Mutating a minibinder against a bacterial alpha/beta hydrolase

The target is a bacterial alpha/beta hydrolase: MLFIHGAGGYVDDRPLAQTLADATDGNLVMPRFPDDDMSFGSWAGAVRGSLEGYRDRIVVAHSFGASILLRVLSQQDWPISAAILLAMPDWTPAGWDIPDYAFDGPEPTVPISLQHCRDDEVVPFAHVGMHAERLPSARVVEHETGGHQFEGVTTAIVADIESYQPPGG

The starting minibinder: LKINLEGFNFAQRTIARYMKAIVYAKKKGKDSKGFEKLVDYTISVLDEEELKDIRPVIEEYEKLL

Computed backbone of the complex, before any changes:
């Protein structure tokens, strides 16, 4: 399972990423993304590098990393099974308004699942609704609790992953 | 400036990281308002003790603005 972490997430997102990998295919690939350079170009370049040769499998992305992945998936076709976008900020004027990170379409050709906890302490829950308007084909999974790190609700994320990538056949 | 984030919770560490992003963006003449909104929101959900503990870190980054 390829996991694209958020800002500071190489350390902070590892428990979430490892839990999801252990519950699905047992293999975690989590590259270190450039926390010292949060420019779109730097992160998008690293995301494209991580997608090279990655096929017929799901990608999970968290927070800032999900924002970058979404735009990368919109810019060209990738042979992945689906993308699970966790706690993704909205960078359009409706949200936090940084044009360099904003998604303005087109909707990616791959299946998208959006997941967000109502009690998220970093990204307001309202942001998932903003994304759903731009991603009409996306699945939306809402959680009452779990915070920005999905504590206590990872079984629901695993179920979502397995719906796109059934185990073993 | 290197600040040790050991002992802070996730929300506090997020504030510090995005304060660093704000400083970097402003030095490059880039728009930082979205990062400022993130920091403001995350501060608003901290309890009094959590905010008291991270405030010196916030102030150190603010000196660079």
């Amino acid at each position: 399972m390829l996991f694209i972490h958020g800002a500071g997430g190489y350390v902070d997102d590892r428990p979430l990423a490892q839990t999801l990998a252990d519950a699905t295919d047992g293999n975690l690939v989590m590259p270190r993304f450039p926390d010292d350079d949060m420019s779109f170009g730097s992160w998008a370049g690293a995301v494209r590098g991580s997608l090279e040769g990655y096929r017929d499998r799901i990608v999970v992305a968290h927070s800032f990393g999900a924002s970058i992945l979404l735009r990368v998936l919109s810019q060209q076709d990738w042979p992945i099974s689906a993308a699970i976008l966790l706690a993704m900020p909205d960078w359009t004027p409706a949200g936090w308004d940084i044009p360099d990170y904003a998604f303005d379409g087109p909707e990616p050709t791959v299946p998208i699942s959006l997941q967000h906890c109502r009690d998220d302490e970093v990204v307001p829950f309202a942001h998932v609704g903003m994304h759903a308007e731009r991603l009409p084909s996306a699945r939306v999974v809402e959680h009452e609790t779990g915070g920005h790190q999905f504590e206590g609700v990872t079984t629901a994320i695993v179920a979502d992953i397995e719906s796109y990538q059934p185990p073993g056949g | 400036l290197k600040i040790n984030l050991e002992g802070f919770n996730f929300a506090q560490r997020t504030i510090a990281r995005y304060m660093k992003a704000i400083v970097y963006a402003k030095k490059k003449g880039k728009d930082s308002k979205g990062f400022e909104k993130l920091v403001d929101y995350t501060i608003s959900v901290l309890d009094e003790e959590e905010l008291k503990d991270i405030r010196p870190v916030i102030e150190e980054y603010e000196k660079l603005l």

All structures and binding outcomes here, however believable, are computed rather than measured.

Problem 1. Binder Leu38 rests on target Trp96 and Val122, while binder Tyr41 touches target Glu121, Val122 and Pro124 and hydrogen-bonds to the Asp120 backbone. What do p.Leu38Thr and p.Tyr41Arg do?

Solution. Predicted binding is greatly reduced from the start, our first incumbent, and no reliable complex emerges. More polar side chains probably suit this largely hydrophobic patch poorly.

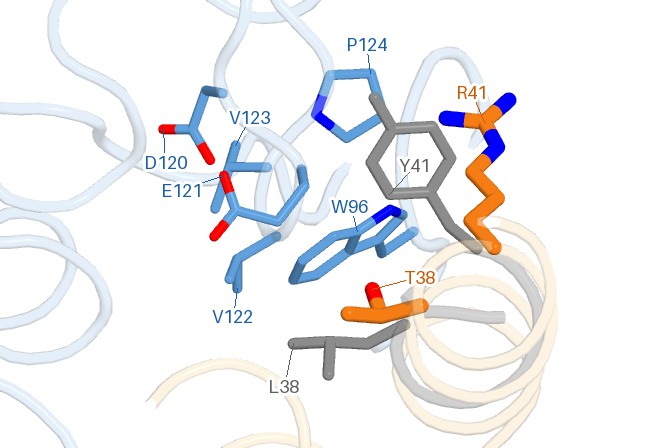
Mutations p.Leu38Thr and p.Tyr41Arg, old side chains gray and new orange, with target residues including Trp96 and Val122 in blue. The close-ups each come from a single predicted structure, whose polar contacts are dashed; the text goes by what most predictions agree on, which may be fewer bonds.

Problem 2. Binder Arg17 touches target Gly8 and salt-bridges Asp12; binder Phe35 lies against target Trp91, Ile98 and Tyr101. How do p.Arg17Asp and p.Phe35Lys fare?

Solution. The mutant scores far below the incumbent. Its placement is uncertain, but an acid facing target Asp12 and a charge among hydrophobic residues could both hurt.

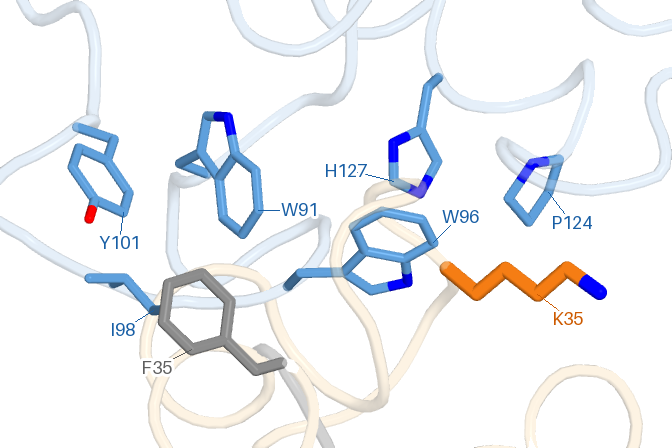
Mutation p.Phe35Lys on the earlier pose, with target Trp91, Ile98 and Tyr101.

Problem 3. Binder Ala11 grazes target Glu121, and binder Lys37 leans on target Trp96. What follows from p.Ala11Leu with p.Lys37Met?

Solution. A large predicted loss follows. Without a trustworthy structure, contacts cannot say which mutation is responsible.

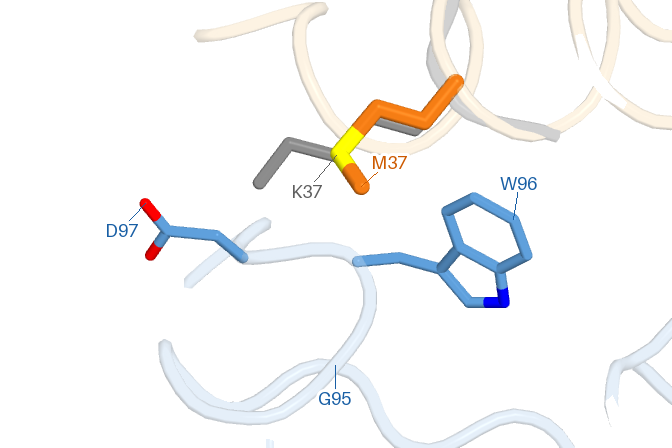
Mutation p.Lys37Met beside target Gly95, Trp96 and Asp97.

Problem 4. Binder Phe10 contacts target Asp12, Val122, His148 and Gln149, and binder Tyr41 lies along the target's Asp120 to Pro124 loop. What about p.Phe10His with p.Tyr41Asp?

Solution. This is a much poorer predicted binder, with no dependable pose. The new aspartate may be repelled by target Asp120 and Glu121.

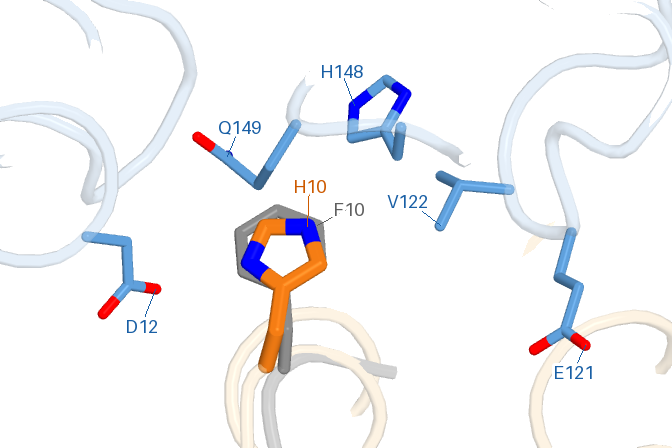
Mutation p.Phe10His with target Asp12, Val122, His148 and Gln149.

Problem 5. In the binder's second helix, Phe35 meets target Trp91 and Ile98, and Tyr41 meets target Pro124. How do p.Phe35Glu and p.Tyr41Met compare?

Solution. They are predicted to destabilize the complex severely, leaving its geometry unresolved. Burying a carboxylate against hydrophobic side chains is one likely cost.

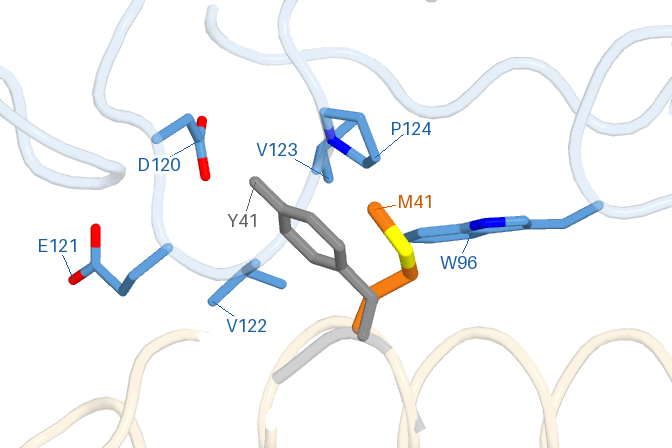
Mutation p.Tyr41Met on the earlier pose, with target Trp96 and Asp120 through Pro124.

Problem 6. Binder Tyr18 touches target Ala7 and Met38, and binder Tyr41 bonds to the target's Asp120 backbone. What happens with p.Tyr18Val and p.Tyr41Val?

Solution. Predicted binding is sharply reduced, and the binder cannot be placed reliably. Shrinking residues on both helices at once may remove too much contact.

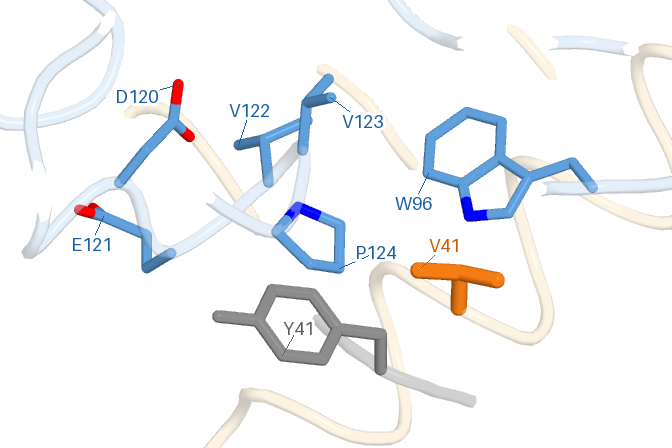
Mutation p.Tyr41Val near target Asp120 through Pro124.

Problem 7. Binder Phe35 and Lys37 sit against target Trp91 and Trp96, respectively. Where do p.Phe35Leu and p.Lys37Tyr rank?

Solution. The mutant scores far below the incumbent and lacks a convincing pose. Leucine keeps position 35 hydrophobic, so shape may matter there, or tyrosine may fit poorly at 37.

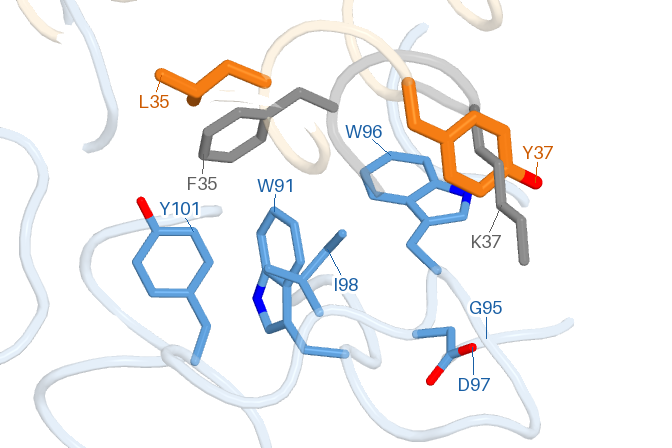
Mutations p.Phe35Leu and p.Lys37Tyr with target Trp91, Trp96, Ile98 and Tyr101.

Problem 8. In the binder's first helix, Ala11 just reaches target Glu121 and Arg13 pairs with target Asp12. What do p.Ala11Arg and p.Arg13Tyr bring?

Solution. They bring a large predicted loss and no settled complex. Crowding at 11 or the missing salt bridge at 13 could contribute.

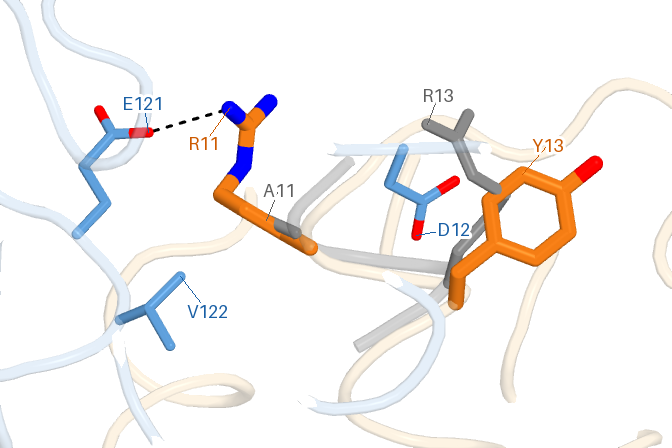
Mutations p.Ala11Arg and p.Arg13Tyr with target Asp12, Glu121 and Val122.

Problem 9. Binder Arg17 pairs with target Asp12, and binder Lys37 contacts target Trp96. What if p.Arg17Gly and p.Lys37Met make both neutral?

Solution. The mutant is a far poorer predicted binder, of uncertain pose. Glycine cannot form the salt bridge and may also loosen the helix.

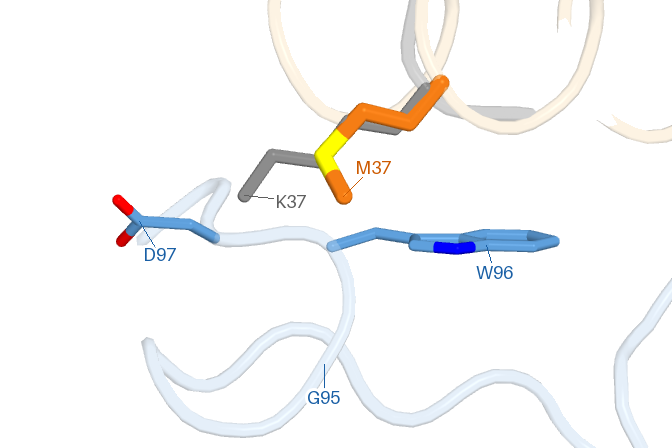
Mutation p.Lys37Met near target Trp96.

Problem 10. Binder Lys37 lies on target Trp96, and binder Val45 on target Glu121. How does p.Lys37Met fare alongside p.Val45Thr?

Solution. Predicted binding is improved, and this mutant becomes the incumbent. Both residues keep their partners; methionine plausibly suits the indole ring, and threonine the polar glutamate. Neither is isolated, but the earlier losses involving Met37 now seem likelier to reflect its companion mutations.

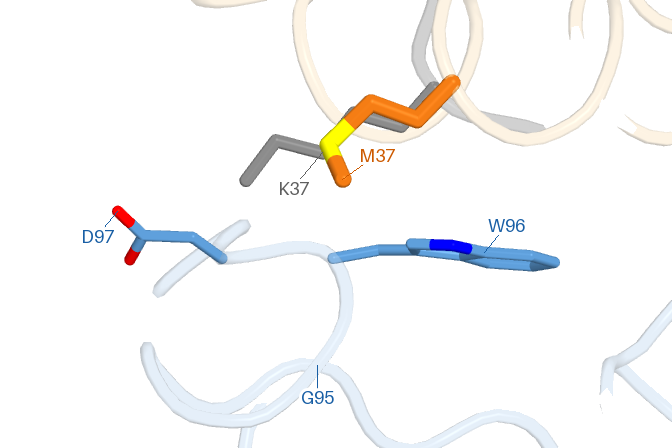
Mutation p.Lys37Met with target Gly95 through Asp97.

Problem 11. Binder Thr14 touches target Val122, and binder Arg17 engages target Ala7, Gly8 and Asp12. What comes of p.Thr14Phe with p.Arg17Ser?

Solution. The pair is predicted to destabilize the complex greatly, and no credible arrangement appears. Serine gives up the positive charge, while phenylalanine may crowd target Val122.

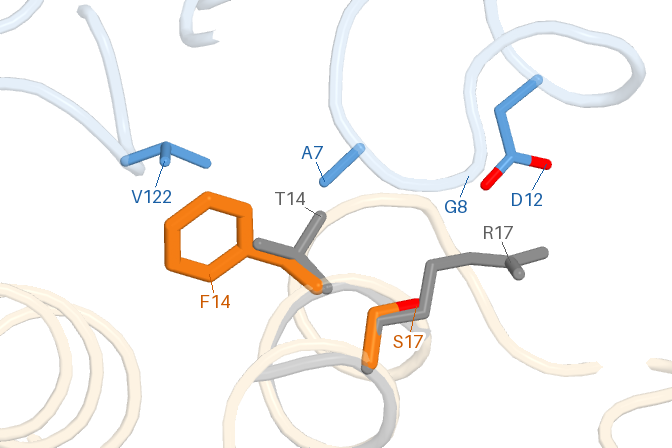
Mutations p.Thr14Phe and p.Arg17Ser on the earlier pose, with target Gly8, Asp12 and Val122.

Problem 12. Binder Tyr24 touches target Asp37, and binder Phe35 contacts target Met38, Trp91, Ile98 and Tyr101. What do p.Tyr24Lys and p.Phe35Tyr do?

Solution. A large predicted gain makes this the incumbent. The binder shifts: Tyr35 rests on target Ala7 and Met38 and hydrogen-bonds to the backbones of target Gly8 and Asp35, while binder Lys24 grazes target Asp36. Binder Phe10 and Ala11 now press on target Glu121, and binder Arg17 bonds to the target's Gly8 backbone. Binder Arg13, Thr14 and Tyr18 release target Asp12, Val122 and Ala7, respectively. The new hydroxyl may anchor this pose, though lysine near the target's acidic loop could also help.

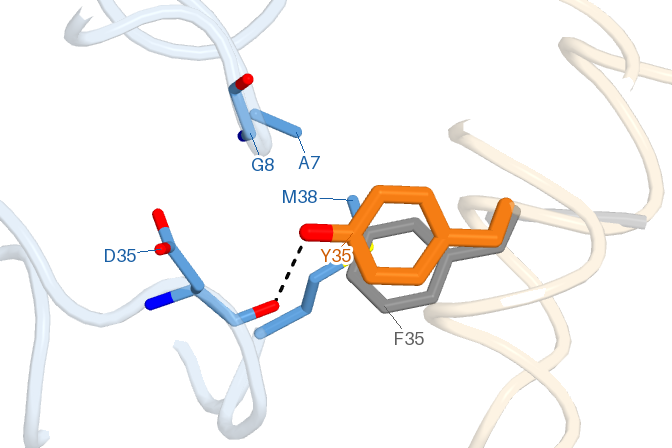
Mutation p.Phe35Tyr, with the old binder laid onto the new pose, beside target Ala7, Gly8, Asp35 and Met38.

Problem 13. Binder Tyr18 now touches target Val122, and binder Tyr41 covers target Trp96 and Glu121 through Pro124. What about p.Tyr18Gln with p.Tyr41Arg?

Solution. The mutant scores far below the incumbent, with no reliable placement. Long polar side chains may be ill suited to these mostly nonpolar contacts.

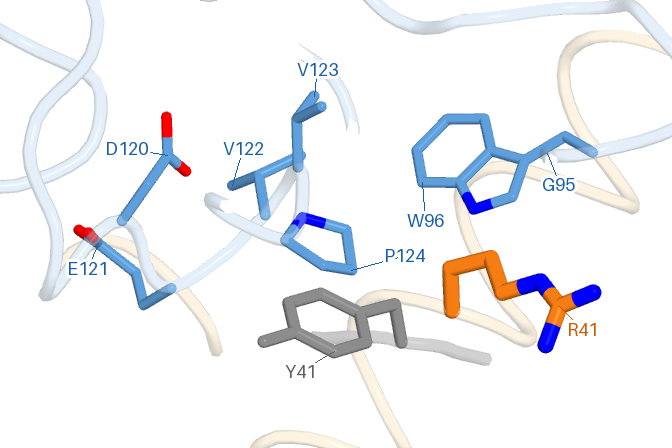
Mutation p.Tyr41Arg with target Trp96 and Asp120 through Pro124.

Problem 14. Binder Phe10 meets target Glu121, His148 and Gln149; binder Met37 meets target Trp91 and Trp96. How do p.Phe10Ser and p.Met37Lys compare?

Solution. Predicted binding is essentially unchanged, and the incumbent stays. Binder Ser10 only brushes target Glu121, and binder Arg17 loses its backbone hydrogen bonds. However, binder Lys37 keeps both tryptophans and adds target Ile98, while binder Tyr35 adds packing against target Gly8, so the changes may offset each other.

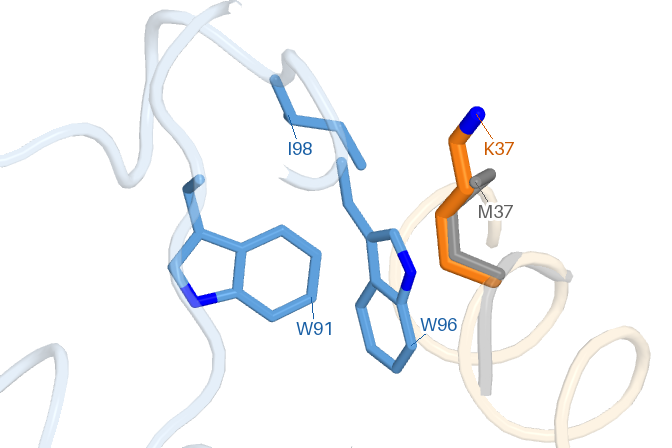
Mutation p.Met37Lys with target Trp91, Trp96 and Ile98.

Problem 15. Binder Thr42 hydrogen-bonds to the backbone of target Glu121, a residue that binder Thr45 also touches. What follows from p.Thr42Arg and p.Thr45Lys?

Solution. The predicted loss is large and the pose uncertain. Although the charges complement glutamate, long side chains may not fit so close to this loop.

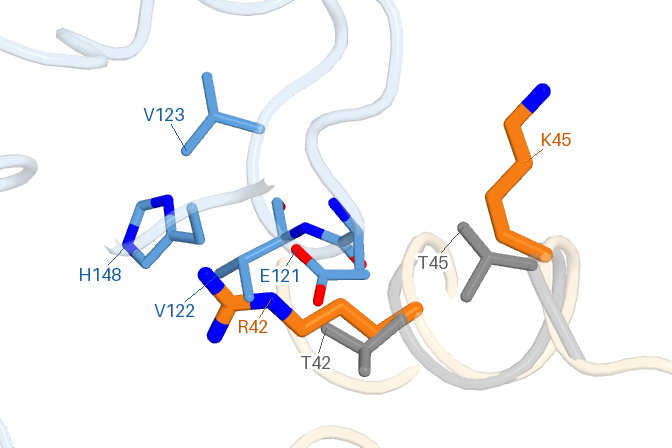
Mutations p.Thr42Arg and p.Thr45Lys on the earlier pose, with target Glu121, Val122 and His148.

Problem 16. Binder Arg17 bonds to the target's Ala7 and Gly8 backbones and pairs with Asp12; binder Thr42 bonds to target Glu121. Where do p.Arg17Tyr and p.Thr42Tyr rank?

Solution. They make a much poorer predicted binder, without a dependable structure. Losing the salt bridge and accommodating bulky rings are both plausible penalties.

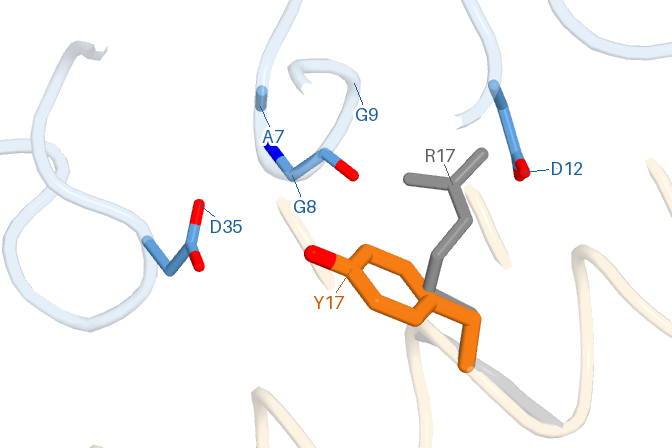
Mutation p.Arg17Tyr on the earlier pose, with target Ala7, Gly8 and Asp12.

Problem 17. Binder Met37 lies on target Trp91 and Trp96, and binder Thr42 bonds to the target's Glu121 backbone. What happens with p.Met37Lys and p.Thr42Val?

Solution. Predicted binding is greatly reduced. The binder shifts, its Val42 touching target Val122, its Lys37 only skimming the target's Trp96 loop, and its Phe10 and Ala11 leaving target Glu121. Since Lys37 is tolerated in mutant 14, the missing hydroxyl at 42 is the likelier cause.

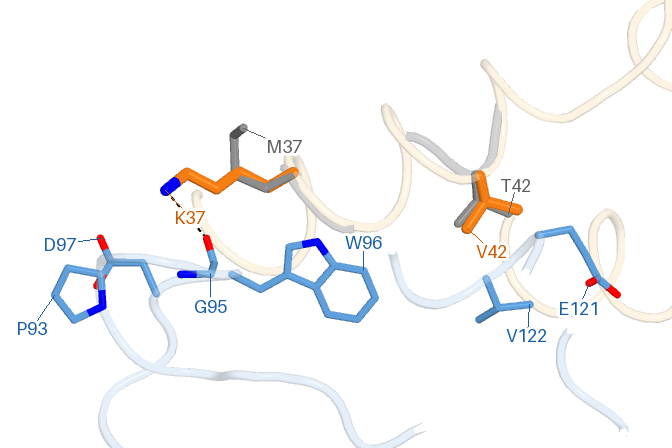
Mutations p.Met37Lys and p.Thr42Val, with the old binder laid onto the new pose, beside target Trp96, Glu121 and Val122.

Problem 18. Binder Arg17 engages target Ala7, Gly8 and Asp12, and binder Tyr41 spans target Trp96 and Glu121 through Pro124. What do p.Arg17Lys and p.Tyr41Ser bring?

Solution. They are predicted to stabilize the complex, and the mutant becomes the incumbent. Binder Lys17 keeps the salt bridge to target Asp12 and the backbone bond to Gly8. Binder Ser41 touches target Trp96 and hydrogen-bonds to the Val122 backbone, while binder Thr45 takes over from Thr42 in bonding to target Glu121. A small hydroxyl-bearing residue may fit this loop well in the shifted pose, though neither mutation is tested alone.

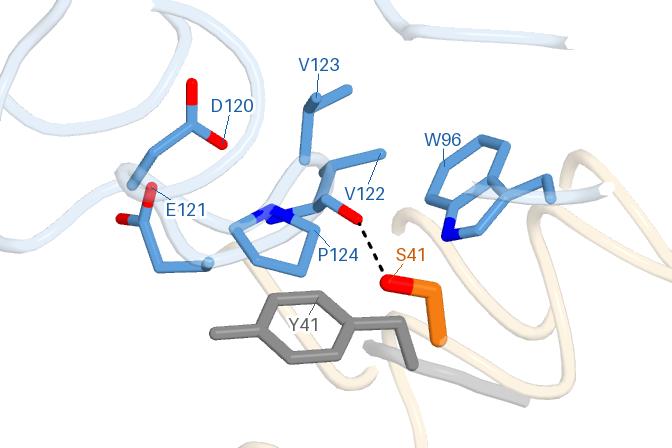
Mutation p.Tyr41Ser with target Trp96 and Asp120 through Pro124.

Problem 19. Binder Phe10 contacts target Glu121, His148 and Gln149, and binder Lys17 engages target Gly8 and Asp12. How do p.Phe10Leu and p.Lys17Asp fare?

Solution. The mutant scores far below the incumbent. Binder Leu10 retains only target Gln149, and binder Asp17 sits close to target Asp12, although binder Tyr18 regains target Ala7. Charge repulsion probably dominates, since mutant 14 tolerates losing the ring at 10.

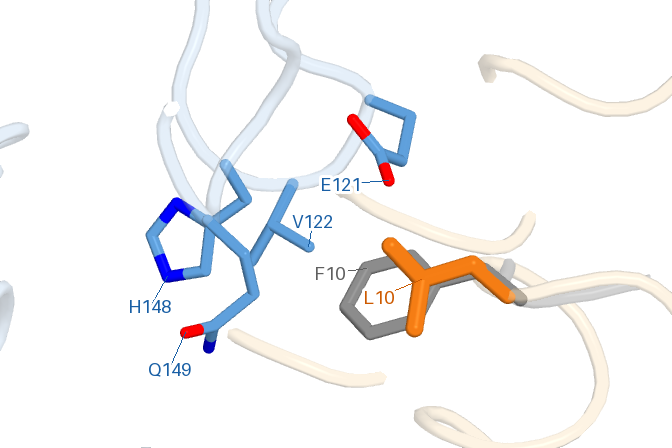
Mutation p.Phe10Leu with target Glu121, His148 and Gln149.

The best design overall, a far better predicted binder than the start, carries p.Arg17Lys, p.Tyr24Lys, p.Phe35Tyr, p.Lys37Met, p.Tyr41Ser and p.Val45Thr: LKINLEGFNFAQRTIAKYMKAIVKAKKKGKDSKGYEMLVDSTISTLDEEELKDIRPVIEEYEKLL

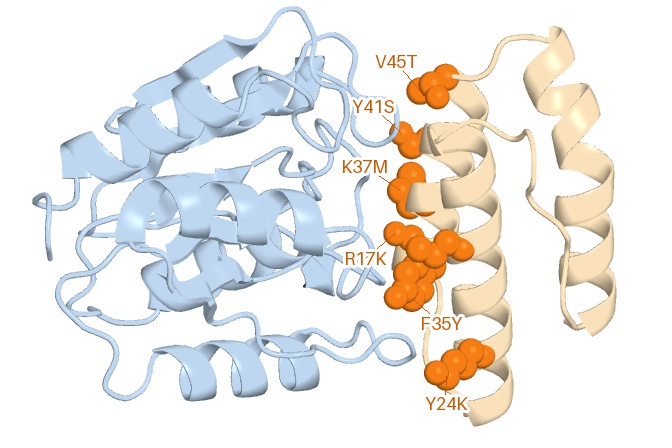
The final complex, target pale blue and binder pale orange, with side chains that differ from the start as orange spheres.

What, then, does this target want? The predictions favor positive charges facing its acidic loops: lysine or arginine at binder position 17 for target Asp12, and binder Lys24, Lys28 and Lys30 beside target Asp36 and Asp37, although 28 and 30 are never varied. They also favor hydroxyl-bearing residues that reach loop backbone: binder Tyr35 for target Gly8 and Asp35, binder Ser41 for target Val122, and binder threonines at 42 and 45 for target Glu121. Binder Met37 and Leu38 supply aliphatic cover for target Trp96, and binder Tyr18 covers target Val122, while the ring at binder position 10 appears negotiable.

The predictions disfavor mutants that remove the positive charge at binder position 17, put a charge at 35 or 41, replace Thr42, shrink Tyr18, or add bulk at 11 or 14. Because every mutant pairs two mutations, each of these preferences remains an inference.